Student: The target is the NADPH-dependent FMN reductase-like domain-containing protein from Methanosphaera.

Target sequence: MDAISIIASSRRNGNCKQIVDKITEGIIENGGTNNIYFIEDMNIRGCQGCRRCKDLDNPTKCILDDDFNRVMEKIEEGRALIFAAPNYFGEINAQGHLFMDRFFSMTKTTPNRLKDNPKAVIIHTYGASQGHYDEYINSRTRRFTSIGFDVVDVLSVGENKPSKGDGSKVLLKAKEIGLNL

Starting minibinder sequence: QPIPVANMTEEDIDAYVENRAQELLAEAAERGDDGGEDFERYRADVARYAELLRERLRERRLRLNQ

The predicted pose of the binder on its target:
């Protein structure tokens, strides 16, 4: 399975990147590829609220023809999405929401909804005790399924993330997610 | 240069999988994770991953040779 990874963290060697790198090792072990992008490096604007995606005919995309559209084109071509975001202040960070807000153009009531239920993996890292954000991440996961993703794994990690010195179990799980993708 | 999966013998698969398992244990040791009771569970998890990898290699070899 080929994948595209979107990392919302600006930290080039942070927990999100380390987890995504291990997923990539598993993908490669299963004969696939993974293209990794940081949102910080991409040309993506937030949703402008213009609602033109609600009035357009198929196969319309959001009229903001930026890197969000390029990502969704690769997903429509059959790539799995790996979305990795940190929780900075009780929420997925601003860069992650920048990307997720654009899902408004992909809802089931628009002509540009996802077909064939492409796979997604969600990576979420935070500082609180493991499990503290379980309800939160479940709610955010529904944003992905609502536009047609098949979310096959959610790796939401607090105290066991790679930066905490007991990260080996999380990294092994990440490698397994990649192998199974 | 790695052996193409289509050409791997069972001996090649065994050696590859064992090497990957040893790398995972070495990485954990480098992190300082190799002390205590939790490491025995991690070793078991690595063994489970190794068996999954073996199965996936056999499946790919079969598919590539048909």

All structures and binding outcomes here are computed predictions, not measurements.

Is binding better after the binder edits Arg31Tyr/Arg41Trp/Tyr49Asp/Leu53Ile, or not?

Tutor: Not. It's predicted to be far worse, with no reliable bound structure. In the starting design, our baseline, binder Tyr49 lies against target Leu172, Lys175, Glu176 and Leu179. Aspartate removes that broad ring and brings negative charge near a glutamate. That is a plausible cause, but the four edits can't be separated.

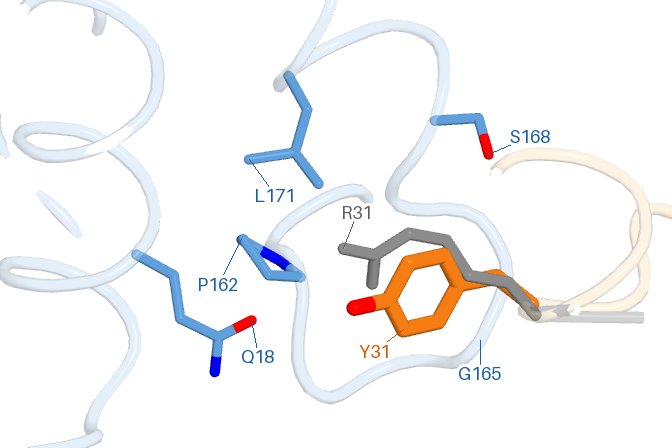
Arg31Tyr laid onto the earlier pose, with the old side chain gray, the new one orange, and target Gln18, Pro162, Gly165, Ser168 and Leu171 blue. The close-ups each come from a single predicted structure, whose polar contacts are dashed; the text counts only contacts that most of the models share.

Student: What's your verdict on Arg60Asn: a help, a hindrance, or neither?

Tutor: Neither, really; predicted binding is about the same, so the baseline stays. Binder Arg60 hydrogen-bonds to the backbone of target Glu29 and rests against target Asn30. Asparagine hydrogen-bonds to that Asn30 instead, apparently an even trade.

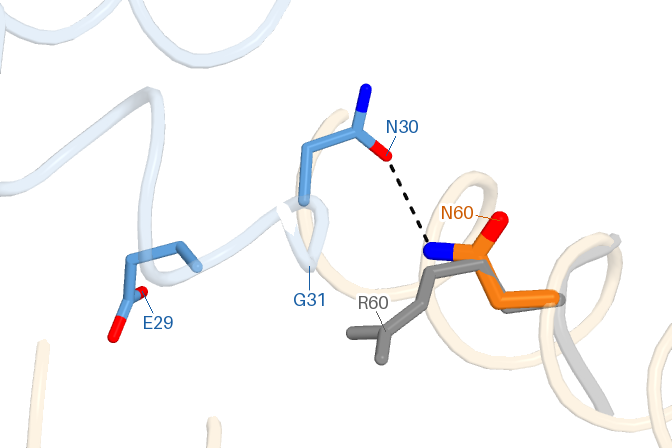
Arg60Asn with target Glu29, Asn30 and Gly31.

Student: Claim: Ala28Leu/Asp33Glu/Asp45Glu/Leu52Phe binds better than the baseline. Agree or disagree?

Tutor: Disagree; it's modelled as far worse. Binder Asp33 hydrogen-bonds to target Ser168, while the longer glutamate finds no lasting partner. The binder also shifts, its Tyr16 losing packing against target Glu29 and its Tyr42 against target Leu172. All four replacements are larger, so together they may disturb the fit.

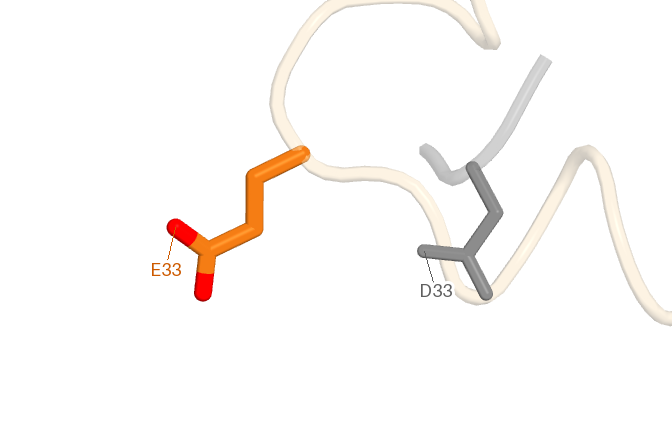
Asp33Glu, with the old binder laid onto the new pose and no target residue near enough to draw.

Student: Which way does Gln22Arg/Gly35Asp/Arg41Asp/Leu52Ala shift affinity?

Tutor: Sharply downward, by prediction, and no dependable pose emerges. Alanine would shorten the reach of binder position 52 toward target Glu176, and replacing binder Gly35 could restrict its loop. Neither explanation is isolated here.

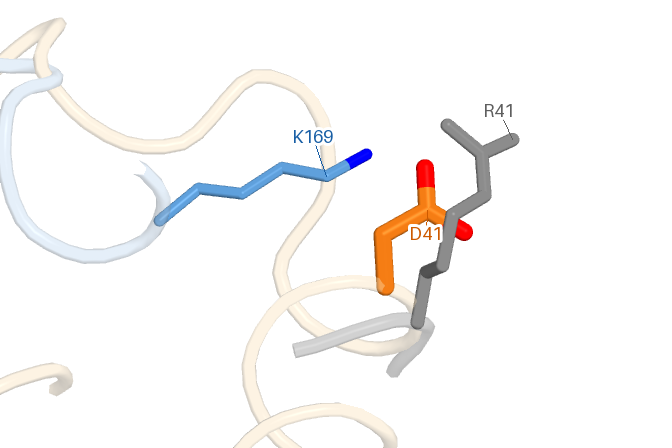
Arg41Asp laid onto the earlier pose, with target Lys169.

Student: Classify binding after Arg48Asn as increased, decreased, or unchanged.

Tutor: Essentially unchanged in the prediction, so the edit isn't kept. Binder Arg48 gives up its salt bridge to target Glu176, while binder Arg20 gains packing against target Glu29. Either the new contact compensates, or the bridge contributes little, as is common when water competes for the charges.

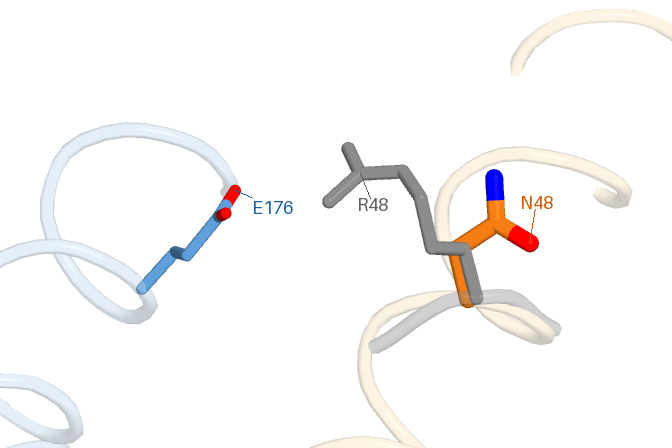
Arg48Asn with target Glu176.

Student: Is Tyr42Arg/Asp45Asn/Leu52Val/Leu53Glu an upgrade over the baseline?

Tutor: No, it's a large predicted downgrade, without a trustworthy pose. In the baseline, binder Tyr42 covers target Ser168, Lys169 and Leu172, and binder Leu53 meets target Glu29 and Leu179. Each is replaced by a charged residue beside a like charge and a leucine, which may explain the loss, though the other edits could contribute.

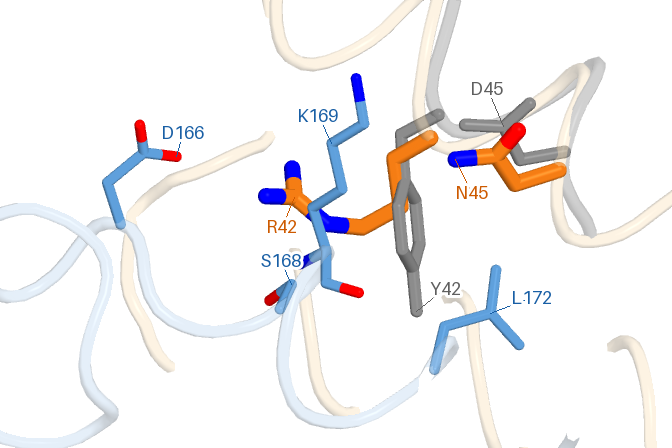
Tyr42Arg/Asp45Asn laid onto the earlier pose, with target Asp166, Ser168, Lys169 and Leu172.

Student: Is binding better after Ile3Leu/Glu10Asp/Arg20Ser/Arg60Asn, or not?

Tutor: Better, yes, as predicted, and all four edits enter the baseline. Contacts gather around target Glu29: binder Leu3 now packs against it, Ser20 hydrogen-bonds where arginine only grazes it, and binder Tyr49 adds a hydrogen bond too. Hydroxyls suit a carboxylate well. Binder Asp10 makes no steady contact, and Arg60Asn is neutral alone, so this cluster is the likeliest explanation, without crediting any single edit.

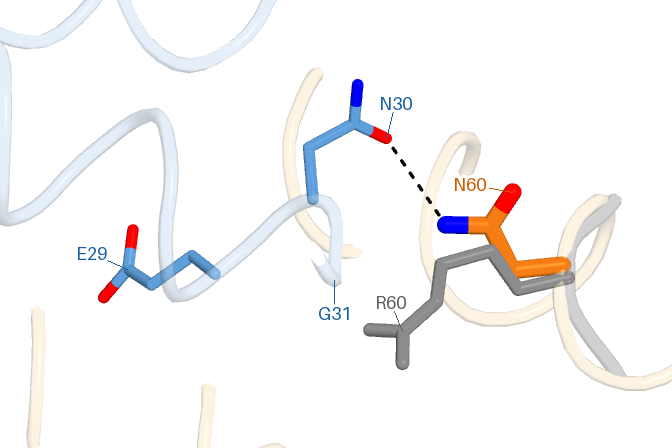
Arg60Asn in this step's variant, with target Glu29, Asn30 and Gly31.

Student: Is Glu27Asp/Asp38Lys/Leu52Ala/Leu53Phe a help, a hindrance, or neither?

Tutor: A major hindrance to predicted binding. Binder Asp27 retains the salt bridge to target Lys22, and binder Phe53 keeps leucine's partners. But binder Ala52 no longer packs against target Glu176, and hydrogen bonds elsewhere vanish, including binder Tyr16's to target Glu29. Shrinking one side chain while enlarging its neighbour may unsettle the helix's fit.

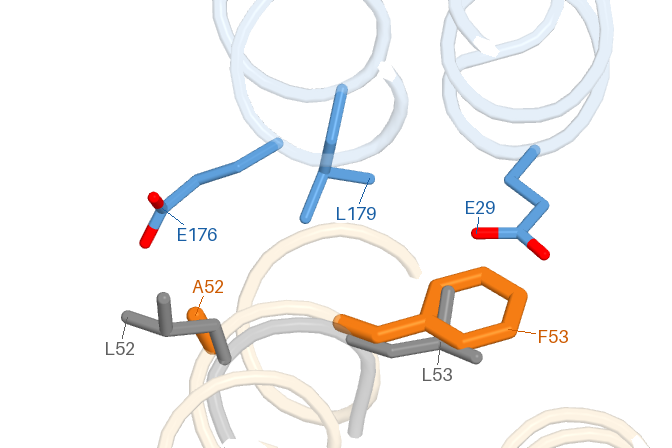
Leu52Ala/Leu53Phe with target Glu29, Glu176 and Leu179.

Student: Claim: Arg41Tyr improves on the baseline. Agree or disagree?

Tutor: Disagree; it's predicted to bind worse. Binder Arg41 only brushes target Lys169, and tyrosine makes no steady contact. The contacts don't explain this loss.

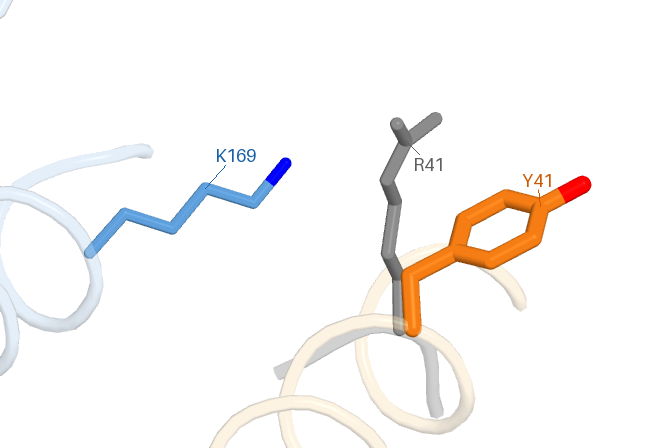
Arg41Tyr with target Lys169.

Student: Predict the direction in which Asp33Leu shifts affinity.

Tutor: Upward; affinity is expected to rise, and Leu33 joins the baseline. Binder Asp33 packs against target Gly165 and Ser168 and hydrogen-bonds to the serine, whereas leucine only skims target Asp166 and Ser168. Elsewhere, binder Arg31 loses its packing against target Leu171, and binder Ser20 gains a hydrogen bond to target Lys175. The local contacts don't explain the gain. Perhaps stripping water from aspartate costs more than its bonds repay.

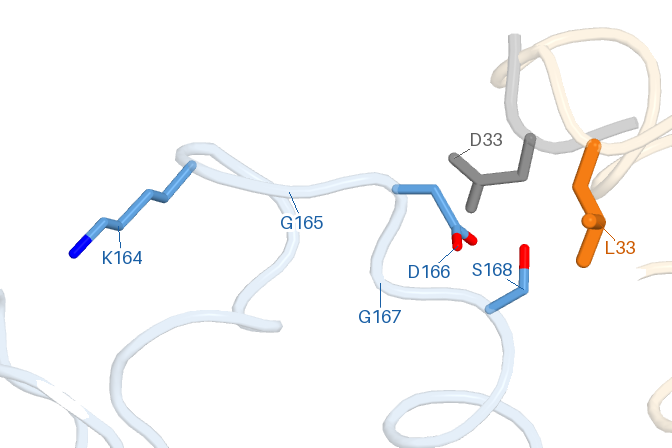
Asp33Leu with target Lys164, Gly165, Asp166, Gly167 and Ser168.

Student: Is binding increased, decreased, or unchanged by Ser20Glu/Leu33Asp/Tyr42Phe/Val46Ile?

Tutor: Greatly decreased, in the model. Binder Glu20 forms a salt bridge with target Lys175, but sits near target Glu25 and Glu29, replacing a hydrogen bond to the latter with likely repulsion. Restoring binder Asp33 recovers its bonds to target Ser168 yet undoes a favorable edit. Binder Phe42 and Ile46 largely preserve the earlier contacts, so suspicion falls on the first two edits.

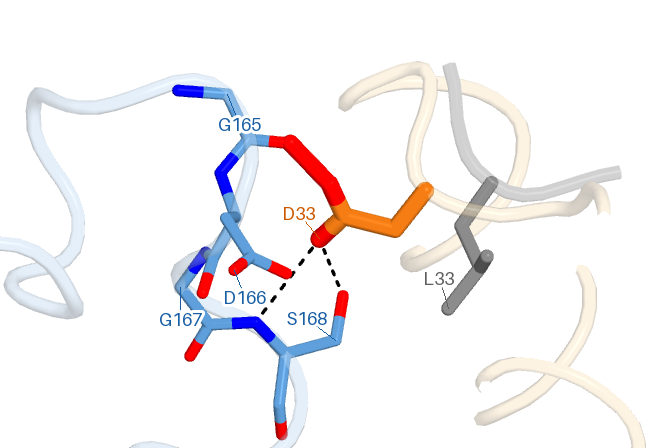
Leu33Asp with target Gly165, Asp166, Gly167 and Ser168.

Student: Is Gln1Val/Leu24Val/Asp45Glu/Leu52Lys an upgrade?

Tutor: No, it's computed to be a steep downgrade. Binder Leu24 packs against target Leu172, which the shorter valine hardly reaches. Binder Lys52 gains a salt bridge to target Glu176 but loses leucine's contact with target Leu179. Binder Ser20 also loses its bond to target Glu29. The new charge pair apparently can't offset these combined losses.

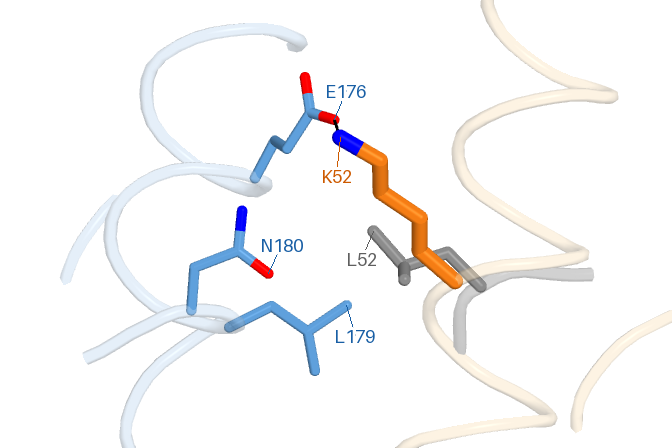
Leu52Lys with target Glu176, Leu179 and Asn180.

Student: Is binding better after Leu53Ser, or not?

Tutor: Not. It's predicted to be far worse. Binder Leu53 packs against target Glu29 and Leu179; serine hydrogen-bonds to the glutamate but gives up that packing. Despite some new contacts elsewhere, binder Leu24 loses its packing against target Leu172, and binder Ser20 its bond to target Glu29. This single edit suggests that position 53 needs nonpolar bulk to hold the surrounding interface in place.

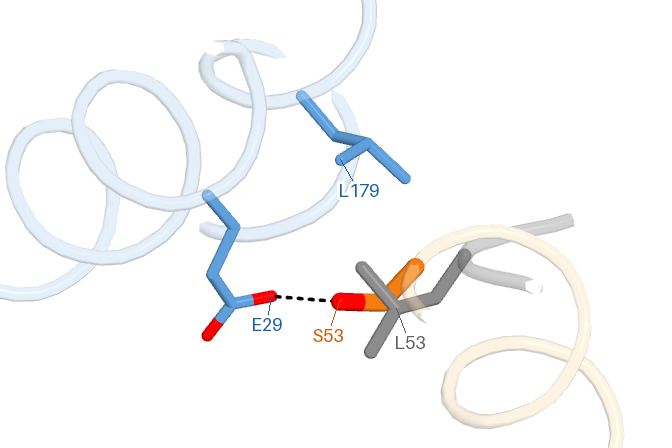
Leu53Ser with target Glu29 and Leu179.

Student: Your verdict on Pro2Ser/Tyr42Val/Arg56Thr/Asn60Gln: help, hindrance, or neither?

Tutor: A severe hindrance, by prediction, leaving no convincing pose. All four positions touch the target in the baseline: binder Pro2 at target Gly31, Tyr42 at target Ser168 and Leu172, Arg56 at target Asn30, Leu179 and Asn180, and Asn60 at target Asn30. Disrupting any of these could contribute.

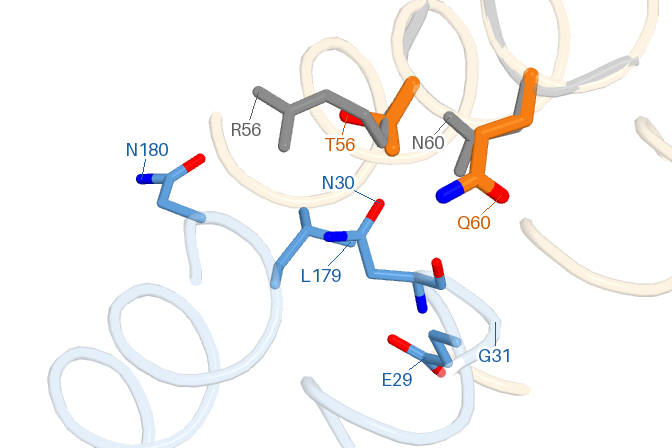
Arg56Thr/Asn60Gln laid onto the earlier pose, with target Glu29, Asn30, Gly31, Leu179 and Asn180.

Student: Claim: Arg56Asn binds better than the baseline. Agree or disagree?

Tutor: Disagree; predicted binding is far worse, and the binder can't be placed reliably. Binder Arg56 lies against target Asn30 and Leu179 while hydrogen-bonding to target Asn180 and the Leu179 backbone. Asparagine can also donate hydrogen bonds, but it lacks the charge and is probably too short to span these partners.

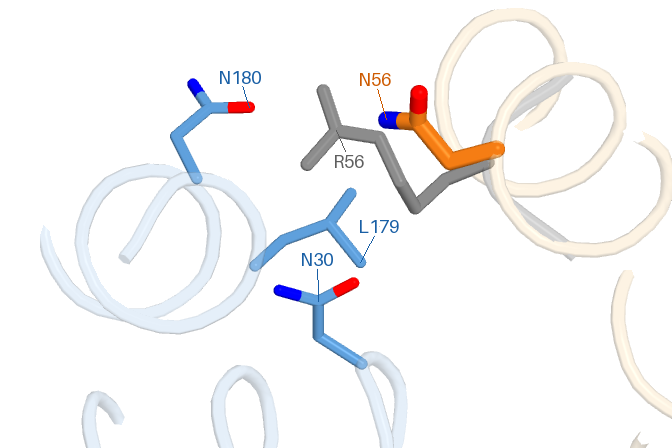
Arg56Asn laid onto the earlier pose, with target Asn30, Leu179 and Asn180.

Student: Which design is best overall?

Tutor: The one carrying Ile3Leu/Glu10Asp/Arg20Ser/Asp33Leu/Arg60Asn. It is predicted to bind far better than the start, with a confidently modelled interface.

Final sequence: QPLPVANMTDEDIDAYVENSAQELLAEAAERGLDGGEDFERYRADVARYAELLRERLRENRLRLNQ

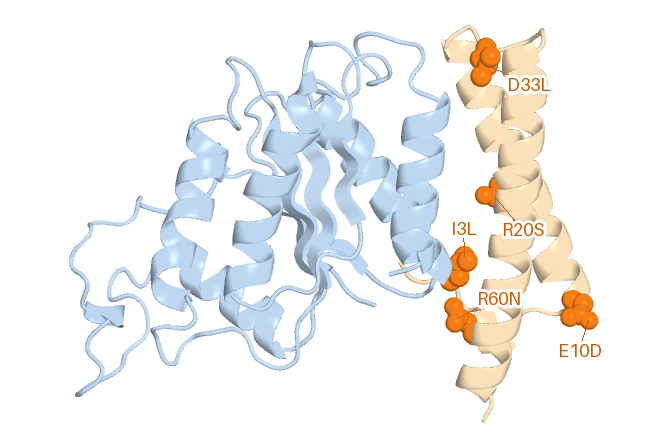
The final complex, with the target pale blue, the binder pale orange, and side chains that differ from the start as orange spheres.

Student: What does this target want from a binder?

Tutor: The predictions favor nonpolar cover over target Leu172 and Leu179, supplied by binder leucines at 24, 52 and 53 and aromatic rings at 42 and 49. They also favor hydroxyls around target Glu29, from binder Tyr16, Ser20 and Tyr49, and a long hydrogen-bond donor, Arg56, reaching target Leu179 and Asn180.

Single edits give the clearest support to binder Leu53 and Arg56, and also favor leucine over aspartate at 33 and arginine over tyrosine at 41. Binder positions 48 and 60 tolerate asparagine. The other preferences rest on contacts and combined edits, so they are less certain.

The predictions argue against shortening the central packing residues or making them polar, and against placing acids beside target Glu25, Glu29 or Glu176. They don't favor gaining a hydrogen bond or salt bridge at the expense of that packing.